The target is a C1 family peptidase from Pseudomonas.

Target sequence: MGLPEDHHFPYQQSEPGLPLPVLPTGVPLHGPDLALAALDLNKIKQWLGLGRPVGVLVSTTQSFMRPIDGVVAFETNVFPGRHAVVIVGYGHDQSGTEHYLICNSWGVAWGVNGHAWVPNSYLTAHASCIYGADK

Starting antibody Fv, with each chain numbered sequentially: VH: EVKLVESGGGLVQPGGSLSLSCAASGFTFSGYDMTWVRQPPGKALEWLALIEALILGETTEYSASVKGRFTISRDNSQSILYLQMNALRAEDSATYYCTRADDGYRKMDYWGQGTTLTVSS VL: DIQMTQSPASLSVSVGETVTITCRATKNVGFFVAWYQQKQGRSPQLLVYAADLLADGVPSRFSGSGSGTQFSLRINSLQSEDFGNYYCQHAYEPPWTFGGGTKLEIK

This is the structural model for those sequences.
């Protein structure tokens, strides 16, 4: 997994997910030793800067289920229930809007090679907690 | 290979209690939602209860038909799902299935062979 | 609670025919619908999830469709091993109710 040096990496093209950092191996991080923490975007960036992927619990939207060009558009309406994904990177688009790269457990056909970018507005509205992703 | 094996079924009088268990193997048990589904003889499937994966807080949900009488629980260290059934009624007679579900599409992709409960007066 | 109205209750058809089973939800359930096959004396098996995605190992003659409140399972070129019971189920929110089932008999 490639991580940004100054905890931001430029949006290298108009579409998030290209080029992708080195992908982590494995499945969503579930286990009896996990500790949940409140959502904190700065902590996410700190953990990523230490080379640690970050688990996050999110509500899903229609746009989440089918990202367009590897990007999850923000929507207000969520489906019931929550889903665990892993944040593996972050960056900014051309307008300066911060995005987080997530690795999802729904196979390589979801998003771009199993990954998609979510804007920070998606996390602030629809994420409930974060946890350490050590596996 | 994913495997779910229910046990604990039997014959019980109305008003009695019984505990079912489901031994799970071949997957990371704590990472999945788990459910119980029952089927009375010759009748349709009935969803009964859900317990969420550990990371989701292991929250429980019940159908109205069993809420207050049945309790779903899990032991993640032993990979066992439980269903405690109290105040049993004749209409609880059924085959009981343990199932695995994921947290995304909520598909119940693996089912046990079932264990049969008969409540007779 | 969300109810799933499944139809028909039974079908008697010949090998090689095409059948369609339908389910109607009382509330918009998005794509959160699954279909299960249960052969006599056996546990149910997942066929379709998310309305239209085939479970691993399910033959391509099975297909699901629909969204919102109306859903269908289609079986093309019915085979003798396809007889049994079929159930739809929503998983939008608990309780995850099943339809009443469809008994598929080979004529």
């Amino acid at each position: 997994m490639g991580l940004p040096e100054d905890h931001h990496f430029p949006y290298q093209q108009s579409e998030p997910g290209l080029p992708l950092p080195v992908l982590p191996t494995g499945v969503p991080l579930h286990g009896p030793d996990l500790a949940l923490a409140a959502l904190d975007l700065n902590k996410i960036k700190q953990w990523l800067g230490l080379g640690r992927p970050v688990g996050v619990l999110v509500s899903t939207t229609q746009s989440f289920m089918r990202p367009i060009d590897g990007v999850v558009a923000f929507e207000t309406n969520v489906f019931p229930g929550r889903h665990a994904v892993v944040i593996v990177g972050y960056g900014h688009d051309q307008s300066g809007t911060e995005h987080y790269l997530i690795c999802n457990s729904w196979g390589v056909a979801w998003g771009v090679n199993g990954h998609a970018w979510v804007p920070n507005s998606y996390l602030t509205a629809h994420a409930s907690c974060i946890y350490g992703a050590d596996k | 290979e994913v495997k779910l094996v229910e046990s604990g079924g039997g014959l019980v009088q109305p008003g009695g209690s019984l505990s079912l268990s489901c031994a799970a193997s071949g997957f990371t048990f704590s990472g999945y939602d788990m459910t119980w589904v029952r089927q009375p003889p010759g009748k349709a499937l009935e969803w009964l209860a859900l317990i969420e994966a550990l990371i989701l807080g292991e929250t429980t949900e019940y159908s109205a038909s069993v809420k207050g009488r049945f309790t779903i629980s899990r032991d993640n260290s032993q990979s066992i799902l439980y269903l405690q059934m109290n105040a049993l009624r004749a209409e609880d007679s059924a085959t009981y299935y343990c199932t695995r579900a994921d947290d995304g599409y909520r598909k119940m992709d693996y089912w046990g062979q079932g264990t049969t409960l008969t409540v007779s007066s | 609670d969300i109810q799933m109205t499944q139809s028909p209750a039974s079908l008697s058809v010949s090998v090689g025919e095409t059948v369609t089973i339908t389910c109607r939800a009382t509330k918009n359930v998005g794509f959160f619908v699954a279909w299960y096959q249960q052969k006599q004396g056996r546990s149910p098996q997942l066929l379709v999830y998310a309305a239209d995605l085939l479970a691993d190992g399910v033959p391509s003659r099975f297909s699901g469709s629909g969204s919102g409140t109306q859903f269908s399972l289609r079986i093309n070129s019915l085979q003798s091993e396809d007889f049994g019971n079929y159930y739809c189920q929503h998983a939008y929110e608990p309780p995850w109710t099943f339809g009443g089932g469809t008994k598929l008999e080979i004529k």

Every structure here, and every gain, loss or tie, is a computational estimate rather than a measurement.

The first trial is heavy-chain Y105F + light-chain F31Y. Tyr105 rests on the target's Met65 and Trp106, and Phe31 on its Met65 and Phe79. Applied to this binder, the pair yields predicted binding equivalent to the start, which remains the running best. Phe105 keeps only Met65, while Tyr31 moves to Gln62 and Arg66, so the new contacts may offset the lost ones.

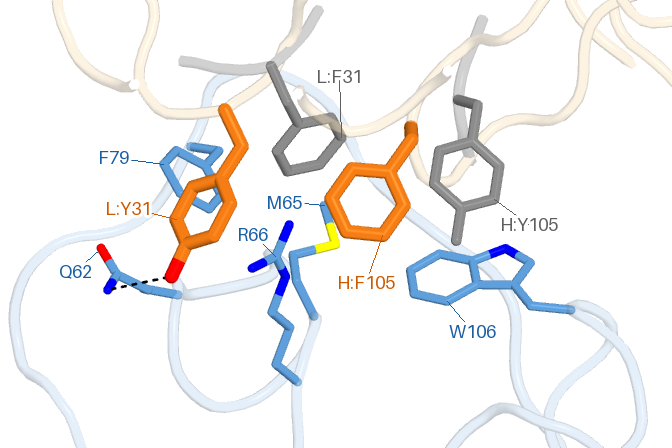
Light-chain F31Y + heavy-chain Y105F near the target's Met65, Phe79 and Trp106, with old side chains gray, new ones orange and target residues blue. Each close-up shows one of several predicted models, with close polar atoms joined by dashes; the description keeps to bonds found in a majority of the models.

Consider heavy-chain L56A + G104L, where Leu56 lies against the target's Leu57 and Arg82, and Gly104 grazes its His83 and Trp106. This pair tends to leave predicted binding alone and is set aside. Ala56 loses steady contact, but Leu104 reaches Phe64, Met65, His83 and Trp110, plausibly trading one nonpolar patch for another.

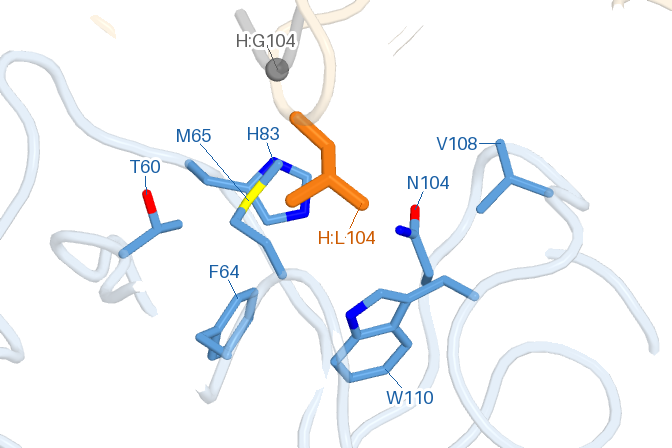
Heavy-chain G104L among the target's Phe64, Met65, His83 and Trp110.

Next comes heavy-chain R106E + light-chain F32M. Arg106 hydrogen-bonds to the backbone of the target's Pro80, and Phe32 touches its Phe79. The combination is unfavorable for predicted binding and is dropped. The binder shifts, Met32 meets Met65 instead, and Glu106 finds no lasting partner. Glutamate cannot donate a hydrogen bond to a backbone carbonyl, which may contribute.

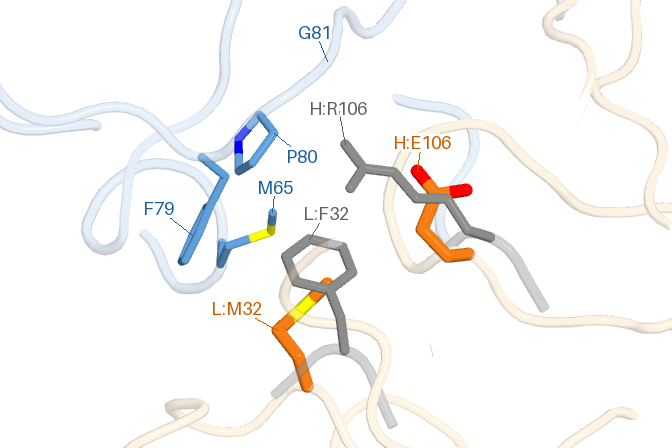
Light-chain F32M + heavy-chain R106E near the target's Met65, Phe79 and Pro80.

In heavy-chain S30G + I55L + R106P, Ser30 has no stable contact, Ile55 sits against the target's Leu34, Leu57 and Tyr131, and Arg106 again holds the Pro80 backbone. These substitutions yield a far looser binder in the model and are discarded. No reliable placement emerges, so there are no contacts to read. Proline might distort CDR-H3, but any of the three could be responsible.

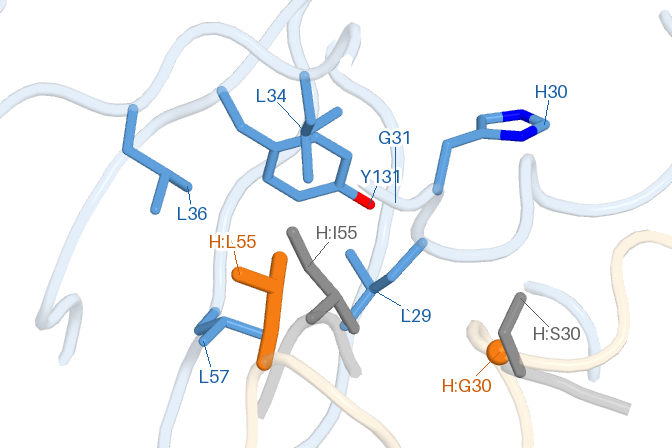
Heavy-chain I55L + S30G with the target's Leu34, Leu36, Leu57 and Tyr131.

Consider light-chain G30Y + F31M in CDR-L1, where Gly30 has no steady partner and Phe31 covers the target's Met65 and Phe79. The pair tends to improve predicted binding and becomes the running best. Tyr30 now reaches Phe79, and flexible Met31 keeps both of its predecessor's contacts. Fuller coverage of this nonpolar patch is a likely reason.

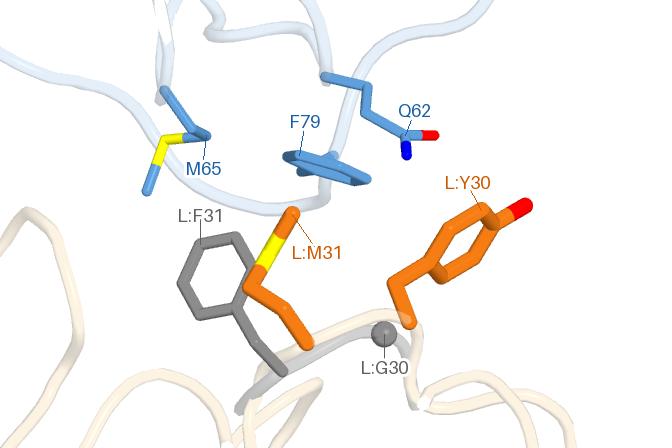
Light-chain F31M + G30Y beside the target's Gln62, Met65 and Phe79.

Now take heavy-chain Y32H + L56W. Tyr32 brushes the target's Thr25, while Leu56 leans on its Arg82 and bonds to it through the binder's backbone. This is strongly unfavorable for predicted binding and is not kept. His32 has no steady contact. Trp56 touches Leu57, Arg82 and His83, but the backbone bond goes, as does the packing of heavy-chain Ile55 on Tyr131 and Asp103 on His83. The bulky indole may crowd its neighbors.

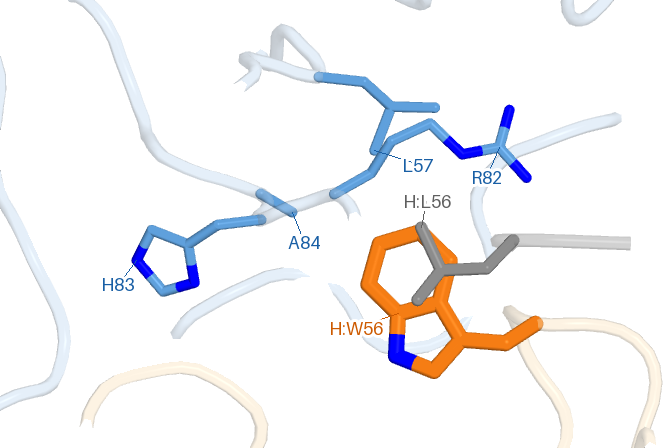
Heavy-chain L56W by the target's Leu57, Arg82 and His83.

In heavy-chain D103E + Y105F, Asp103 starts out touching and hydrogen-bonding to the target's His83, and Tyr105 lies on its Met65 and Trp106, bonding to the Met65 backbone. The result is modelled as equivalent to the running best, which stands. Glu103 preserves the His83 interactions, and Phe105 keeps the packing without the bond. Apparently either acid serves, and the hydroxyl is dispensable.

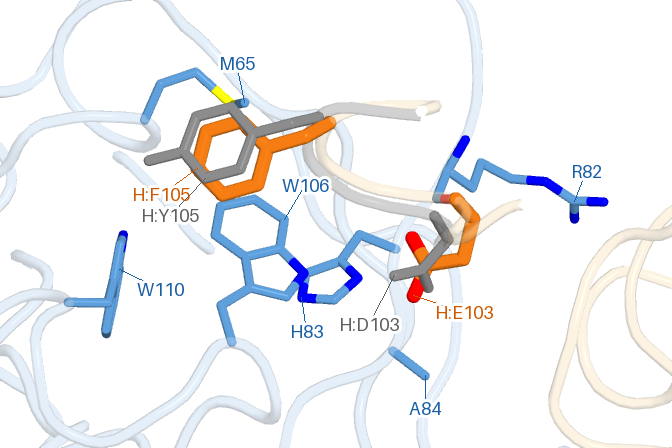
Heavy-chain D103E + Y105F near the target's Met65, His83 and Trp106.

Consider heavy-chain S30L + light-chain Y30S, where Ser30 has no partner and Tyr30 touches the target's Phe79. The pair tends to leave predicted binding unchanged and is not adopted. Leu30 remains unengaged, and the new light-chain serine still reaches Phe79, suggesting that this contact does not need a ring.

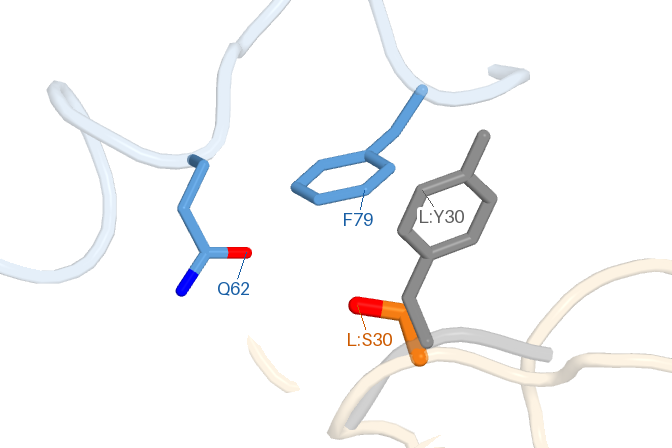
Light-chain Y30S next to the target's Gln62 and Phe79.

Heavy-chain D33S + light-chain A91G replaces two residues with no steady hold on the target. It is favorable for predicted binding and becomes the running best. Neither new residue engages the target either, so the contacts do not explain the gain.

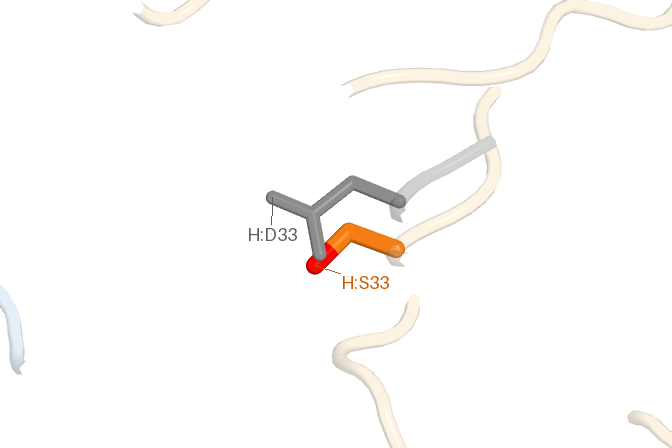
Heavy-chain D33S, with no target residue close enough to draw.

Heavy-chain S30R + G31L also begins from two unengaged residues, both in CDR-H1. It yields a binder predicted to match the running best and is left behind. Leu31 settles against the target's His30, and Arg30 just brushes it. Extra contact at this edge seems to add little.

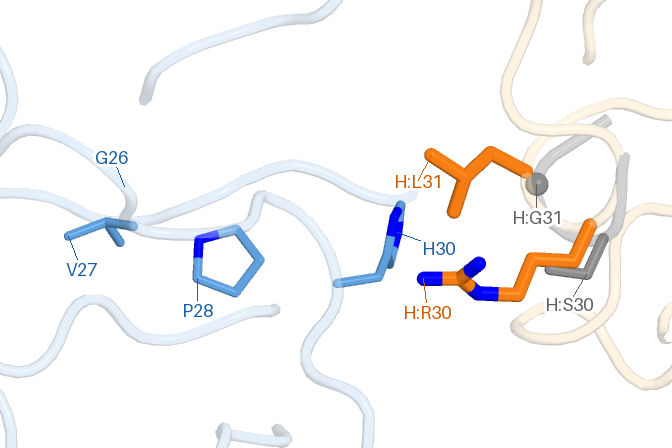
Heavy-chain G31L + S30R near the target's Pro28 and His30.

Consider heavy-chain S30R + Y105I, with Ser30 still free and Tyr105 on the target's Met65 and Trp106. This pair tends to worsen predicted binding and is dropped. The binder shifts, Ile105 keeps both partners, and Arg30 bonds to the backbone of the target's Gly31. Heavy-chain Asp102 also gains hydrogen bonds to the target's Ser105 and Trp106. These added contacts leave the loss unexplained.

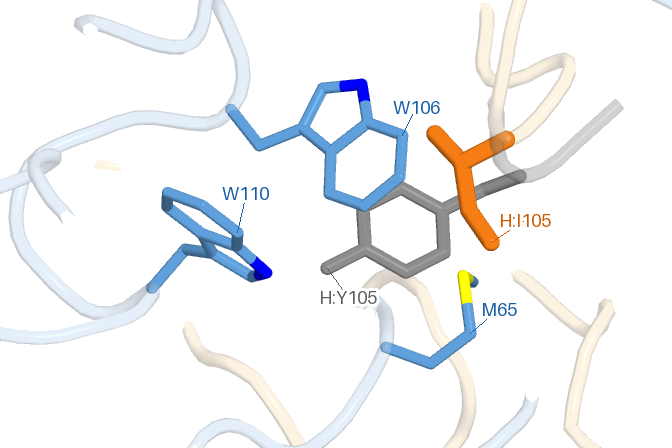
Heavy-chain Y105I with the target's Met65, Trp106 and Trp110.

Heavy-chain R106L + light-chain Y92A alters two residues at the target's Pro80: Arg106 bonds to its backbone, and Tyr92 rests against it. The pair is strongly unfavorable for predicted binding and is discarded. Ala92 hardly reaches Pro80. In a shifted pose, Leu106 takes over Met65 and Trp106, and heavy-chain Tyr105 loses both. Loosening two holds on Pro80 while displacing that tyrosine probably accounts for the drop.

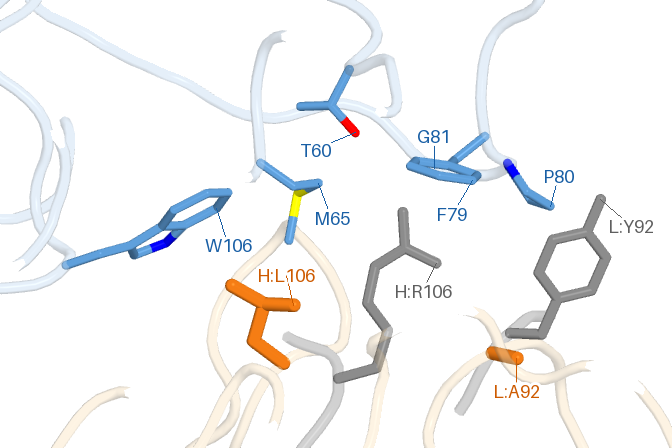
Heavy-chain R106L + light-chain Y92A around the target's Met65, Pro80 and Trp106.

Now take heavy-chain Y105I + light-chain E93T + W96L. Tyr105 contacts the target's Met65 and Trp106, Glu93 touches its Pro80, and Trp96 has no steady target partner. Together they yield a binder predicted to be tighter, the new running best. Ile105 keeps its packing, Thr93 only skims Pro80, and Leu96 stays unengaged. As the binder shifts, heavy-chain Asp102 bonds to the target's Ser105 and Trp106, while heavy-chain Arg106 releases Pro80. The Asp102 bonds also appeared with S30R + Y105I, so they cannot alone explain the gain. Perhaps the smaller light-chain residues accommodate the shift.

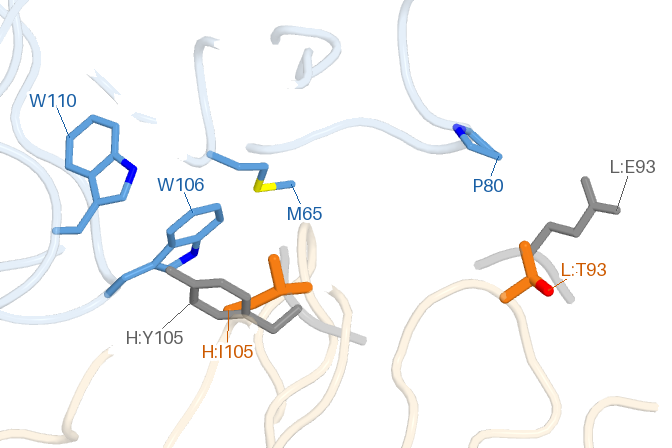
Heavy-chain Y105I + light-chain E93T near the target's Met65, Pro80 and Trp106.

Consider heavy-chain T28S + light-chain D56T. Thr28 touches the target's His30, while Asp56 lies against its Gly107 and bonds to its Val108 backbone. The pair tends to worsen predicted binding and is not kept. Ser28 adds a hydrogen bond to His30, but Thr56 loses its hold, and heavy-chain Lys107 leaves the target's Trp106. Weaker attachment to that loop is the likely cost.

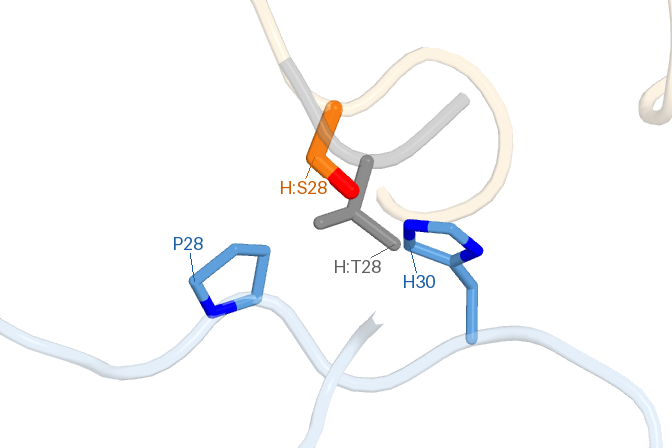
Heavy-chain T28S beside the target's Pro28 and His30.

The best design overall carries heavy-chain D33S + Y105I and light-chain G30Y + F31M + A91G + E93T + W96L. It is predicted to bind far better than the start, with a confidently modelled interface.

Final sequence: VH: EVKLVESGGGLVQPGGSLSLSCAASGFTFSGYSMTWVRQPPGKALEWLALIEALILGETTEYSASVKGRFTISRDNSQSILYLQMNALRAEDSATYYCTRADDGIRKMDYWGQGTTLTVSS VL: DIQMTQSPASLSVSVGETVTITCRATKNVYMFVAWYQQKQGRSPQLLVYAADLLADGVPSRFSGSGSGTQFSLRINSLQSEDFGNYYCQHGYTPPLTFGGGTKLEIK

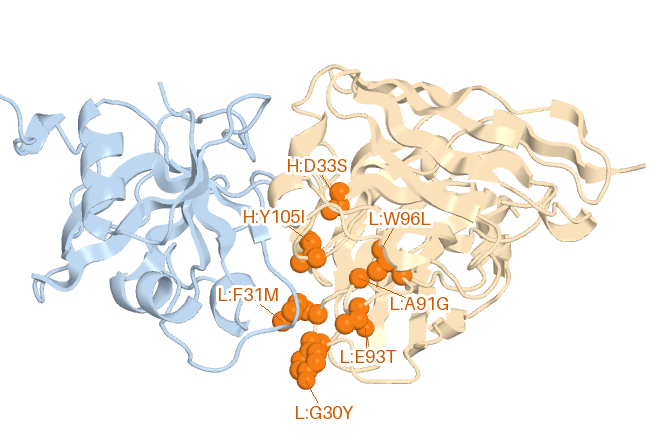
The final complex, with the target pale blue, the binder pale orange and side chains that differ from the start as orange spheres.

So what does this target want? The predictions favor nonpolar cover for its Met65, Phe79 and Trp106, supplied by light-chain Met31 and Phe32 and heavy-chain Ile105, with light-chain Tyr92 on its Pro80. Aliphatic heavy-chain Ile55 and Leu56 suit the patch around the target's Leu57. Acids provide the polar anchors: heavy-chain Asp102 for the target's Ser105 and Trp106, heavy-chain Asp103 or a glutamate for its His83, light-chain Asp52 for its Arg66, and light-chain Asp56 for its Val108 backbone.

The predictions also favor keeping heavy-chain Arg106, since every trial replacing it loses ground, although its Pro80 bond is absent from the final design. They caution against tryptophan at heavy-chain 56 and against shortening light-chain Tyr92 or replacing light-chain Asp56. Every substitution is tried in company, so these preferences are inferences, and added contacts alone do not guarantee better predicted binding.